Scientist: The target is a DUF3558 family protein from Rhodococcus: MGSPVAELWDPCSLPADVLLSVEVEPEPRNATTQQQGDYQWKFCTFELEQSLLTVFSTTTPFDDVAADVRATERQPIFVAGEPAVQFLVPEISPIPSCFVSTGRSFGTVQFRVTERSVGTFPISEICASARLLADALADNAN

The starting nanobody, numbered sequentially, is: QVQLQESGGGLVQPGGSLRLSCAASGTYISNLLVGWYRQAPGKERELVASIFFPGSINYAESVEGRFTISRDNVKNTLYLQMNSLKPEDTAMYYCRDDLYNSWGQGTQVTVSS

Predicted structure:
Amino acid sequence: MGSPVAELWDPCSLPADVLLSVEVEPEPRNATTQQQGDYQWKFCTFELEQSLLTVFSTTTPFDDVAADVRATERQPIFVAGEPAVQFLVPEISPIPSCFVSTGRSFGTVQFRVTERSVGTFPISEICASARLLADALADNAN
Amino acid sequence: QVQLQESGGGLVQPGGSLRLSCAASGTYISNLLVGWYRQAPGKERELVASIFFPGSINYAESVEGRFTISRDNVKNTLYLQMNSLKPEDTAMYYCRDDLYNSWGQGTQVTVSS
Repeated sequence: MGSPVAELWDPCSLPADVLLSVEVEPEPRNATTQQQGDYQWKFCTFELEQSLLTVFSTTTPFDDVAADVRATERQPIFVAGEPAVQFLVPEISPIPSCFVSTGRSFGTVQFRVTERSVGTFPISEICASARLLADALADNAN
Repeated sequence: QVQLQESGGGLVQPGGSLRLSCAASGTYISNLLVGWYRQAPGKERELVASIFFPGSINYAESVEGRFTISRDNVKNTLYLQMNSLKPEDTAMYYCRDDLYNSWGQGTQVTVSS
């Protein structure tokens, strides 16, 4: 169904009831489209009580996202029954973040959980949150 | 609310260097989309350099090879190192953090002999 020119899914379109079911504040902080070479990115950031969730939609192929040289500690996982990868990008910020990416016909959907302040949670808990949110939200990210 | 404060502008001769700083207060500079923009008189604001996770660092073609964007996570500061400055680099320079939809007040860079 996805053609090469298909429109990119809008992460801000996630249903409020689904977001609330995992304690994500449904009113997004922002919505942005960014061009990155030949690839387009859309992203939307939501608040959790102690952290931020950013959902990305991109035309970048999943294999290219999963092979990003800045990513470390890659862990193949499953999200909502589909292949995914969990990874870290530690060079970006002193505030820990964890990423979960999964493929789509248009490219890739990525979930990022980041703390609001340094050292509140071990990275394992941040990644557990990313996996939980990705698992809950991925069926609505099409 | 994040407050952004630019500094480091000034008057410099062609070929000179400046380093601009953008200090954030209220919380850390985000890891989403942060960057430097500039606006010359009578022109629209244009992107100069950005850090976009999960993508890459981007530079306007007019500054590539001369300008370097970086960040210092300890000082919570975004930098723009500007080398080999030219008169056409004269502009008000602004930093922006897209997560907070925030702009600073700007810092003037003037390149003239």

Colleague: All structures and binding outcomes here are computational predictions, not experimental measurements.

Scientist: True or false: the nanobody's Y28G/P54A/D98R variant is predicted to bind less tightly than the start.

Colleague: True, far less tightly. Originally, Y28 in CDR1 rests against target P94, I95 and V118, P54 in CDR2 meets target W41 and F56, and D98 in CDR3 makes a backbone hydrogen bond to target N30. The variant has no reliable pose, so the cause is unclear.

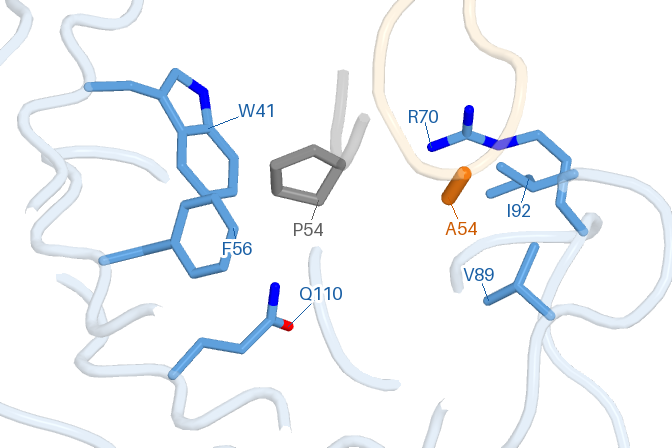
P54A overlaid on the earlier pose, with the old side chain gray, the new one orange, and target residues including W41, F56 and R70 blue. Here and below, any dashes link polar atoms that lie close in one sampled model; a bond that most other predictions lack is treated as absent in the text.

Scientist: Is Y28K/G55K/L99Y something I'd regret ordering?

Colleague: Probably; predicted binding gets much worse. Besides replacing Y28's ring, it alters G55, whose backbone bonds to target R70, and L99, which touches target L52. The new contacts can't be placed confidently.

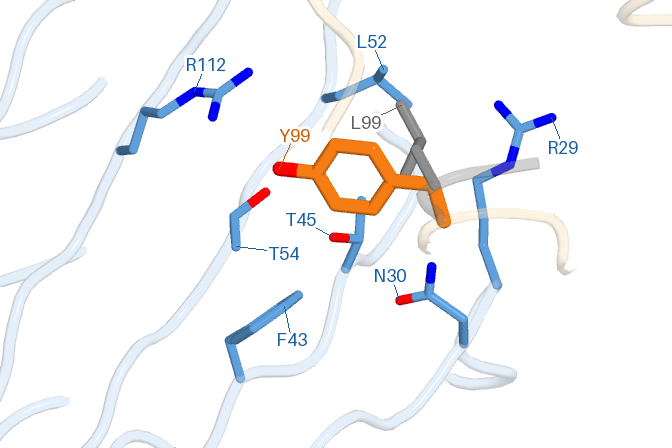
L99Y overlaid on the earlier pose, near target T45, L52 and R112.

Scientist: Suppose someone swaps in L32D/L33F/S56I. Would that be an upgrade?

Colleague: No, a predicted downgrade. L32 sits against target F43, T54 and F56, L33 meets target Q34 and F43, and S56 hydrogen-bonds to target Q36. Burying aspartate among aromatic rings may be costly, but the pose is uncertain and no substitution is isolated.

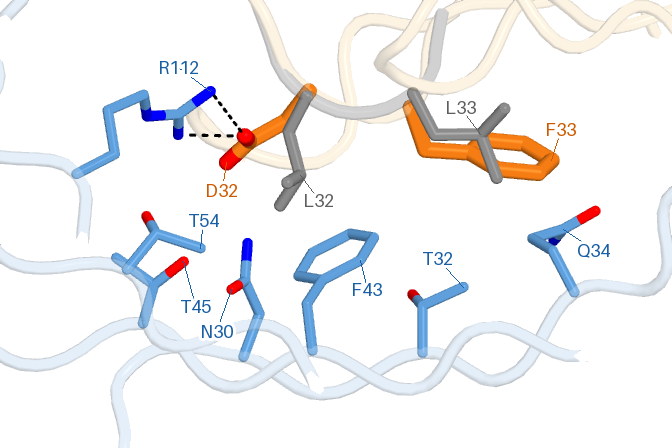
L32D/L33F near target Q34, F43 and T54.

Scientist: Following N31Q/P54L/G55Q, how does the binder compare with the start?

Colleague: It is expected to bind far worse. N31 lies against target I92 and S93, while the backbones of P54 and G55 bond to target R70. Larger side chains might crowd these spots, though no dependable pose confirms it.

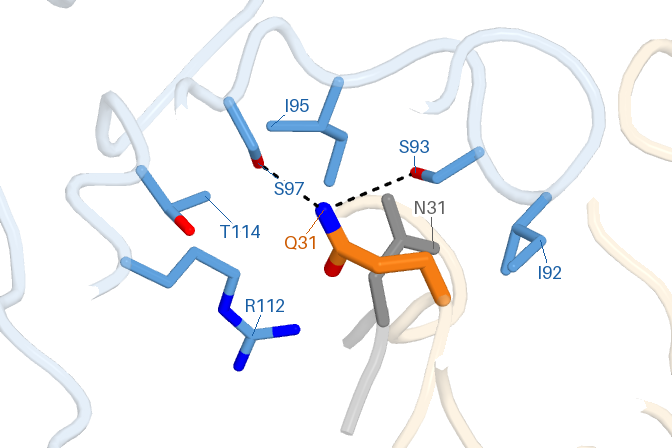
N31Q near target I92, S93 and R112.

Scientist: Would switching to F52P/F53G/D98P improve our hit?

Colleague: No, a large predicted setback, with no trustworthy pose. It removes F52's ring from target Q34, Q36, W41 and F43, and F53's from target R70, V89, I92 and F99. The prolines could also distort the binder's loops.

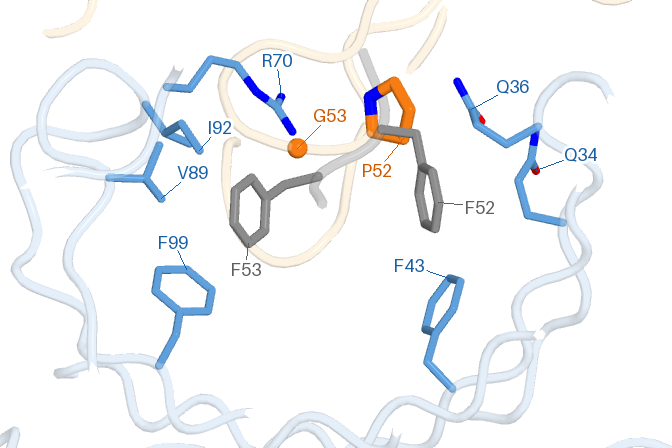
F52P/F53G overlaid on the earlier pose, near target Q34, F43, I92 and F99.

Scientist: True or false: S50N weakens predicted binding.

Colleague: False; modelled binding tightens, and this becomes the current lead. S50 in CDR2 has no stable contact, whereas asparagine hydrogen-bonds to target Q34, presumably because its amide reaches farther. Binder Y100 also gains contact with target L52.

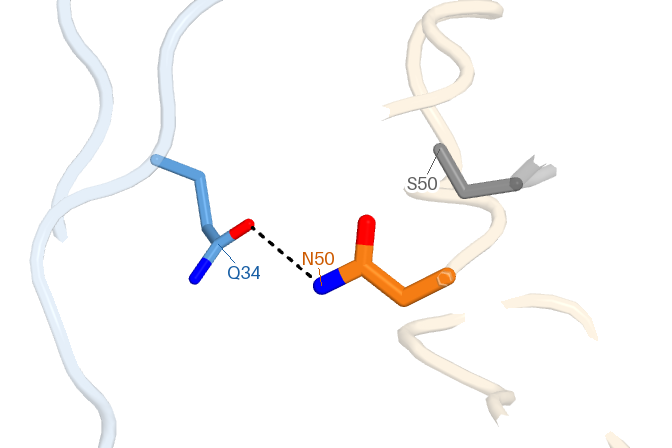
S50N beside target Q34.

Scientist: Would I regret adding N31D/F53Y?

Colleague: No, predicted binding improves, and both carry forward. D31 keeps its packing against target I92 and S93 and adds a salt bridge to target R112. Y53 stays against target F56 and F99 but loses target I92 and a backbone bond to target R70. Binder Q1 and D98 gain hydrogen bonds to target R29 and T32, respectively, while Y100 loses contact with target I95. The charge pairing may help, but this round doesn't separate the substitutions.

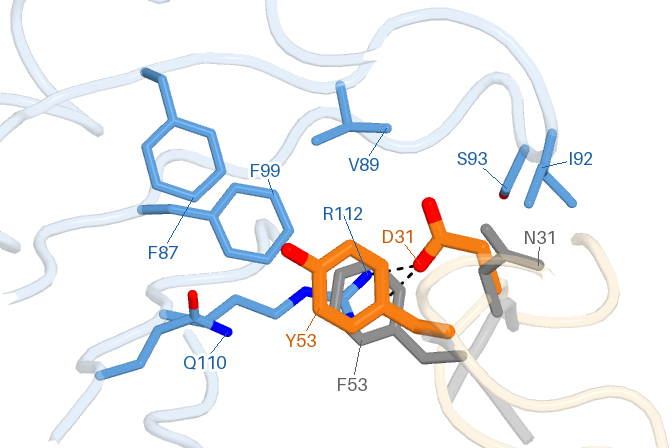
N31D/F53Y near target I92, S93, F99 and R112.

Scientist: Suppose I29F/Y53F/P54G goes in. Is that an upgrade?

Colleague: Yes, a predicted upgrade, and it becomes the current lead. Position 29 keeps its backbone bond to target S93. The restored F53 adds target W41 and V69 to F56 and F99. G54 gives up proline's contacts with target Q36 and W41 but retains the backbone bond to target R70. Glycine may let the neighboring ring settle into that hydrophobic patch, though credit belongs to the combination. Binder N101 also gains contact with target N30.

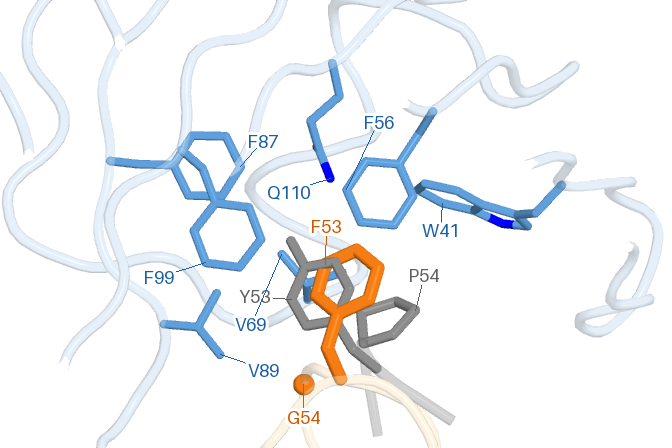
Y53F/P54G near target W41, F56, V69 and F99.

Scientist: After T27G/N101D, how does the binder compare with the current lead?

Colleague: It is predicted to bind comparably, so neither is kept. T27 in CDR1 only grazes target I95 and R116, so glycine probably has little to lose. In CDR3, D101 still touches target N30 but drops the hydrogen bond to target R29's backbone.

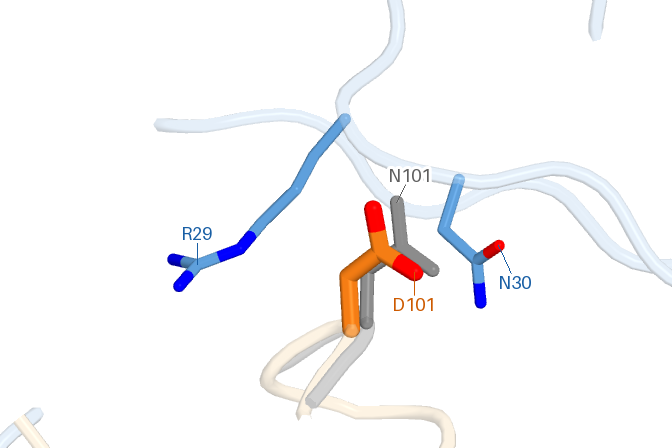
N101D beside target R29 and N30.

Scientist: Would moving to I57K improve our hit?

Colleague: No, it's computed as a lateral change and isn't kept. I57 in CDR2 has no lasting target contact, and lysine merely brushes target Q36, suggesting a peripheral position.

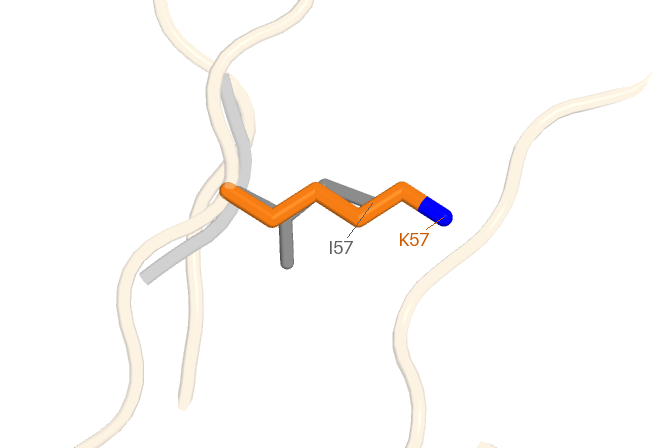
I57K, with no target residue close enough to draw.

Scientist: True or false: N101D alone is predicted to bind less tightly than the current lead.

Colleague: False; predicted binding is roughly equal, and the lead stays. Contact with target N30 again survives. Aspartate lacks the amide donor for target R29's backbone, so that bond appears dispensable.

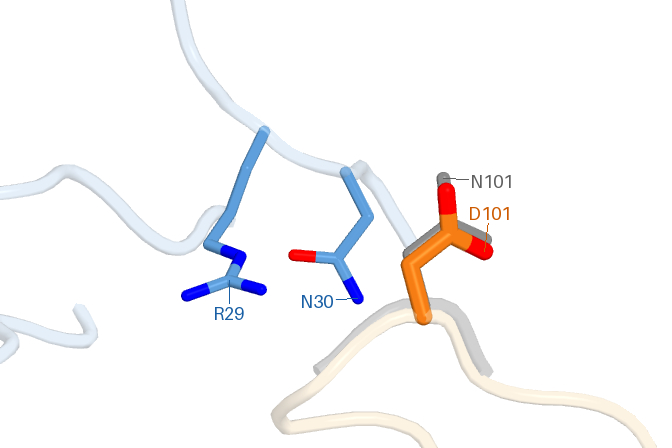
N101D with target R29 and N30.

Scientist: Is S56D/D98F an order I'd regret?

Colleague: Probably; modelled binding gets far worse. D56 keeps contact with target Q36 and gains a salt bridge to target R70. F98 keeps its backbone bond and lies against target N30, A31, T32 and F43, but loses the side-chain hydrogen bonds to N30 and T32. Binder R96 also loses its bond to target N30, and F53 leaves target V69. Losing that polar network may outweigh the gains, though S56D could contribute.

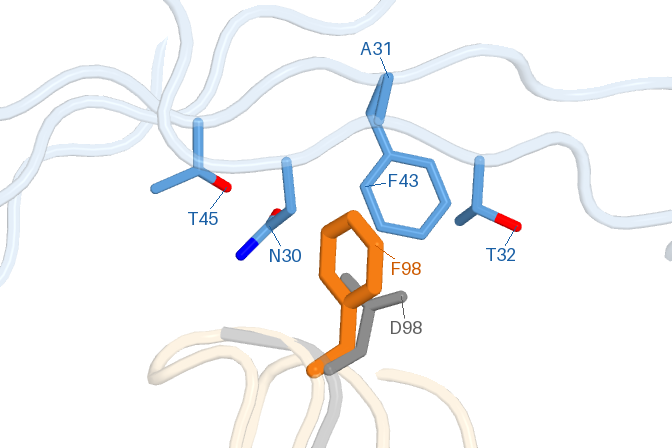
D98F near target N30, A31, T32 and F43.

Scientist: Suppose someone tries F53N/S56D/L99I. An upgrade?

Colleague: No, a steep predicted downgrade. N53 makes a backbone bond to target R70 but abandons target W41, F56, V69 and F99. D56 again pairs with target R70, and I99 touches target T114 as well as L52. Binder R96 and N101 lose contacts with target N30, and N73 loses its bond to target I92's backbone. The missing ring is a plausible cause, but S56D is present here too.

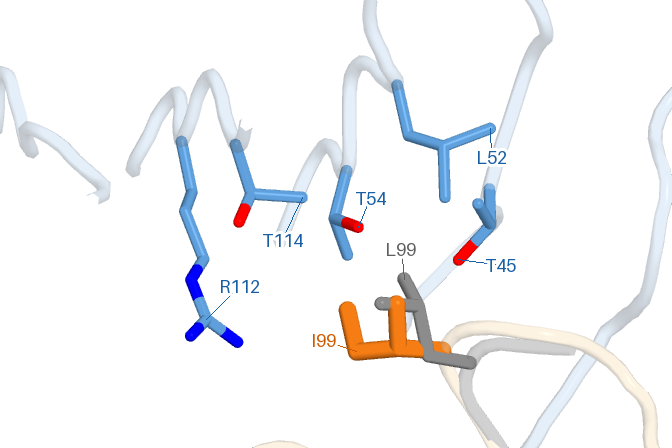
L99I near target L52, R112 and T114.

Scientist: Following G54R, how does binding compare with the current lead?

Colleague: It is predicted to be far worse. Arginine keeps the backbone bond to target R70, reaches target V65, F87 and V89, and forms a salt bridge with target D68. Binder F53 trades target V69 for Q110, and N73 loses packing against target I92. The contacts alone don't explain so large a drop; fitting a bulky, charged side chain here may strain the loop.

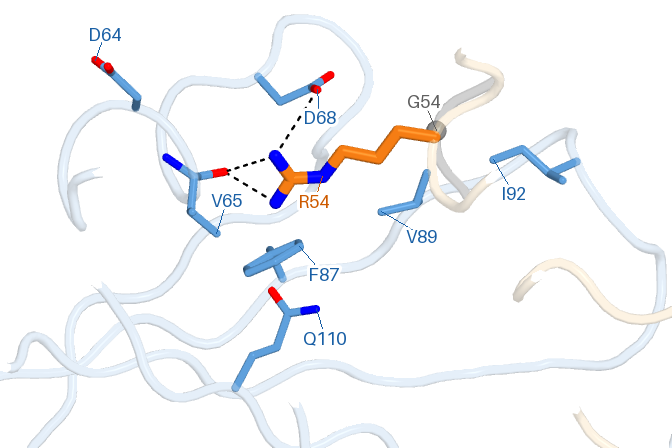
G54R near target V65, D68, F87 and V89.

Scientist: Would replacing the current lead with the L99D variant improve our hit?

Colleague: No, the prediction is a sideways move, so it isn't kept. D99 still touches target L52 and adds a salt bridge to target R112. Binder D31 gains a bond to target S97, and F52 reaches target F56, but N73, Y100 and N101 lose packing against target I92, L52 and N30, respectively. Gains and losses may cancel.

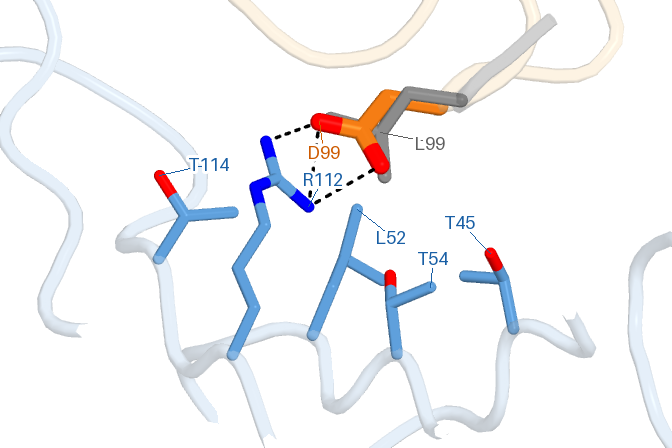
L99D near target L52 and R112.

Scientist: Which design is best overall?

Colleague: The round eight design, carrying I29F/N31D/S50N/P54G, has a confidently modelled interface and is predicted to bind far better than the start: QVQLQESGGGLVQPGGSLRLSCAASGTYFSDLLVGWYRQAPGKERELVANIFFGGSINYAESVEGRFTISRDNVKNTLYLQMNSLKPEDTAMYYCRDDLYNSWGQGTQVTVSS

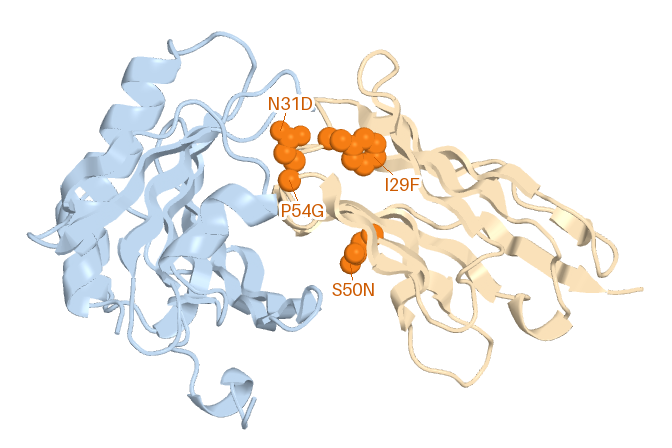
The final complex, with the target pale blue, the binder pale orange, and side chains that differ from the start as orange spheres.

Scientist: What does this target want from a binder?

Colleague: The predictions favor a hydrophobic center: binder L32, F52 and F53 over target W41, F43, F56 and F99, with binder Y28 against the target loop at P94 and I95. Around it, they favor short polar side chains: N50 for target Q34, D31 beside target S93, and D98 for target N30 and T32. Only N50's benefit is shown in isolation, and D31's salt bridge to target R112 doesn't persist in the final model.

They also favor glycine over arginine at binder position 54, while positions 27, 57, 99 and 101 tolerate some change. Avoid combinations that strip the central rings, put charge at position 32 or break D98's hydrogen bonds, and don't assume that an added salt bridge improves predicted binding.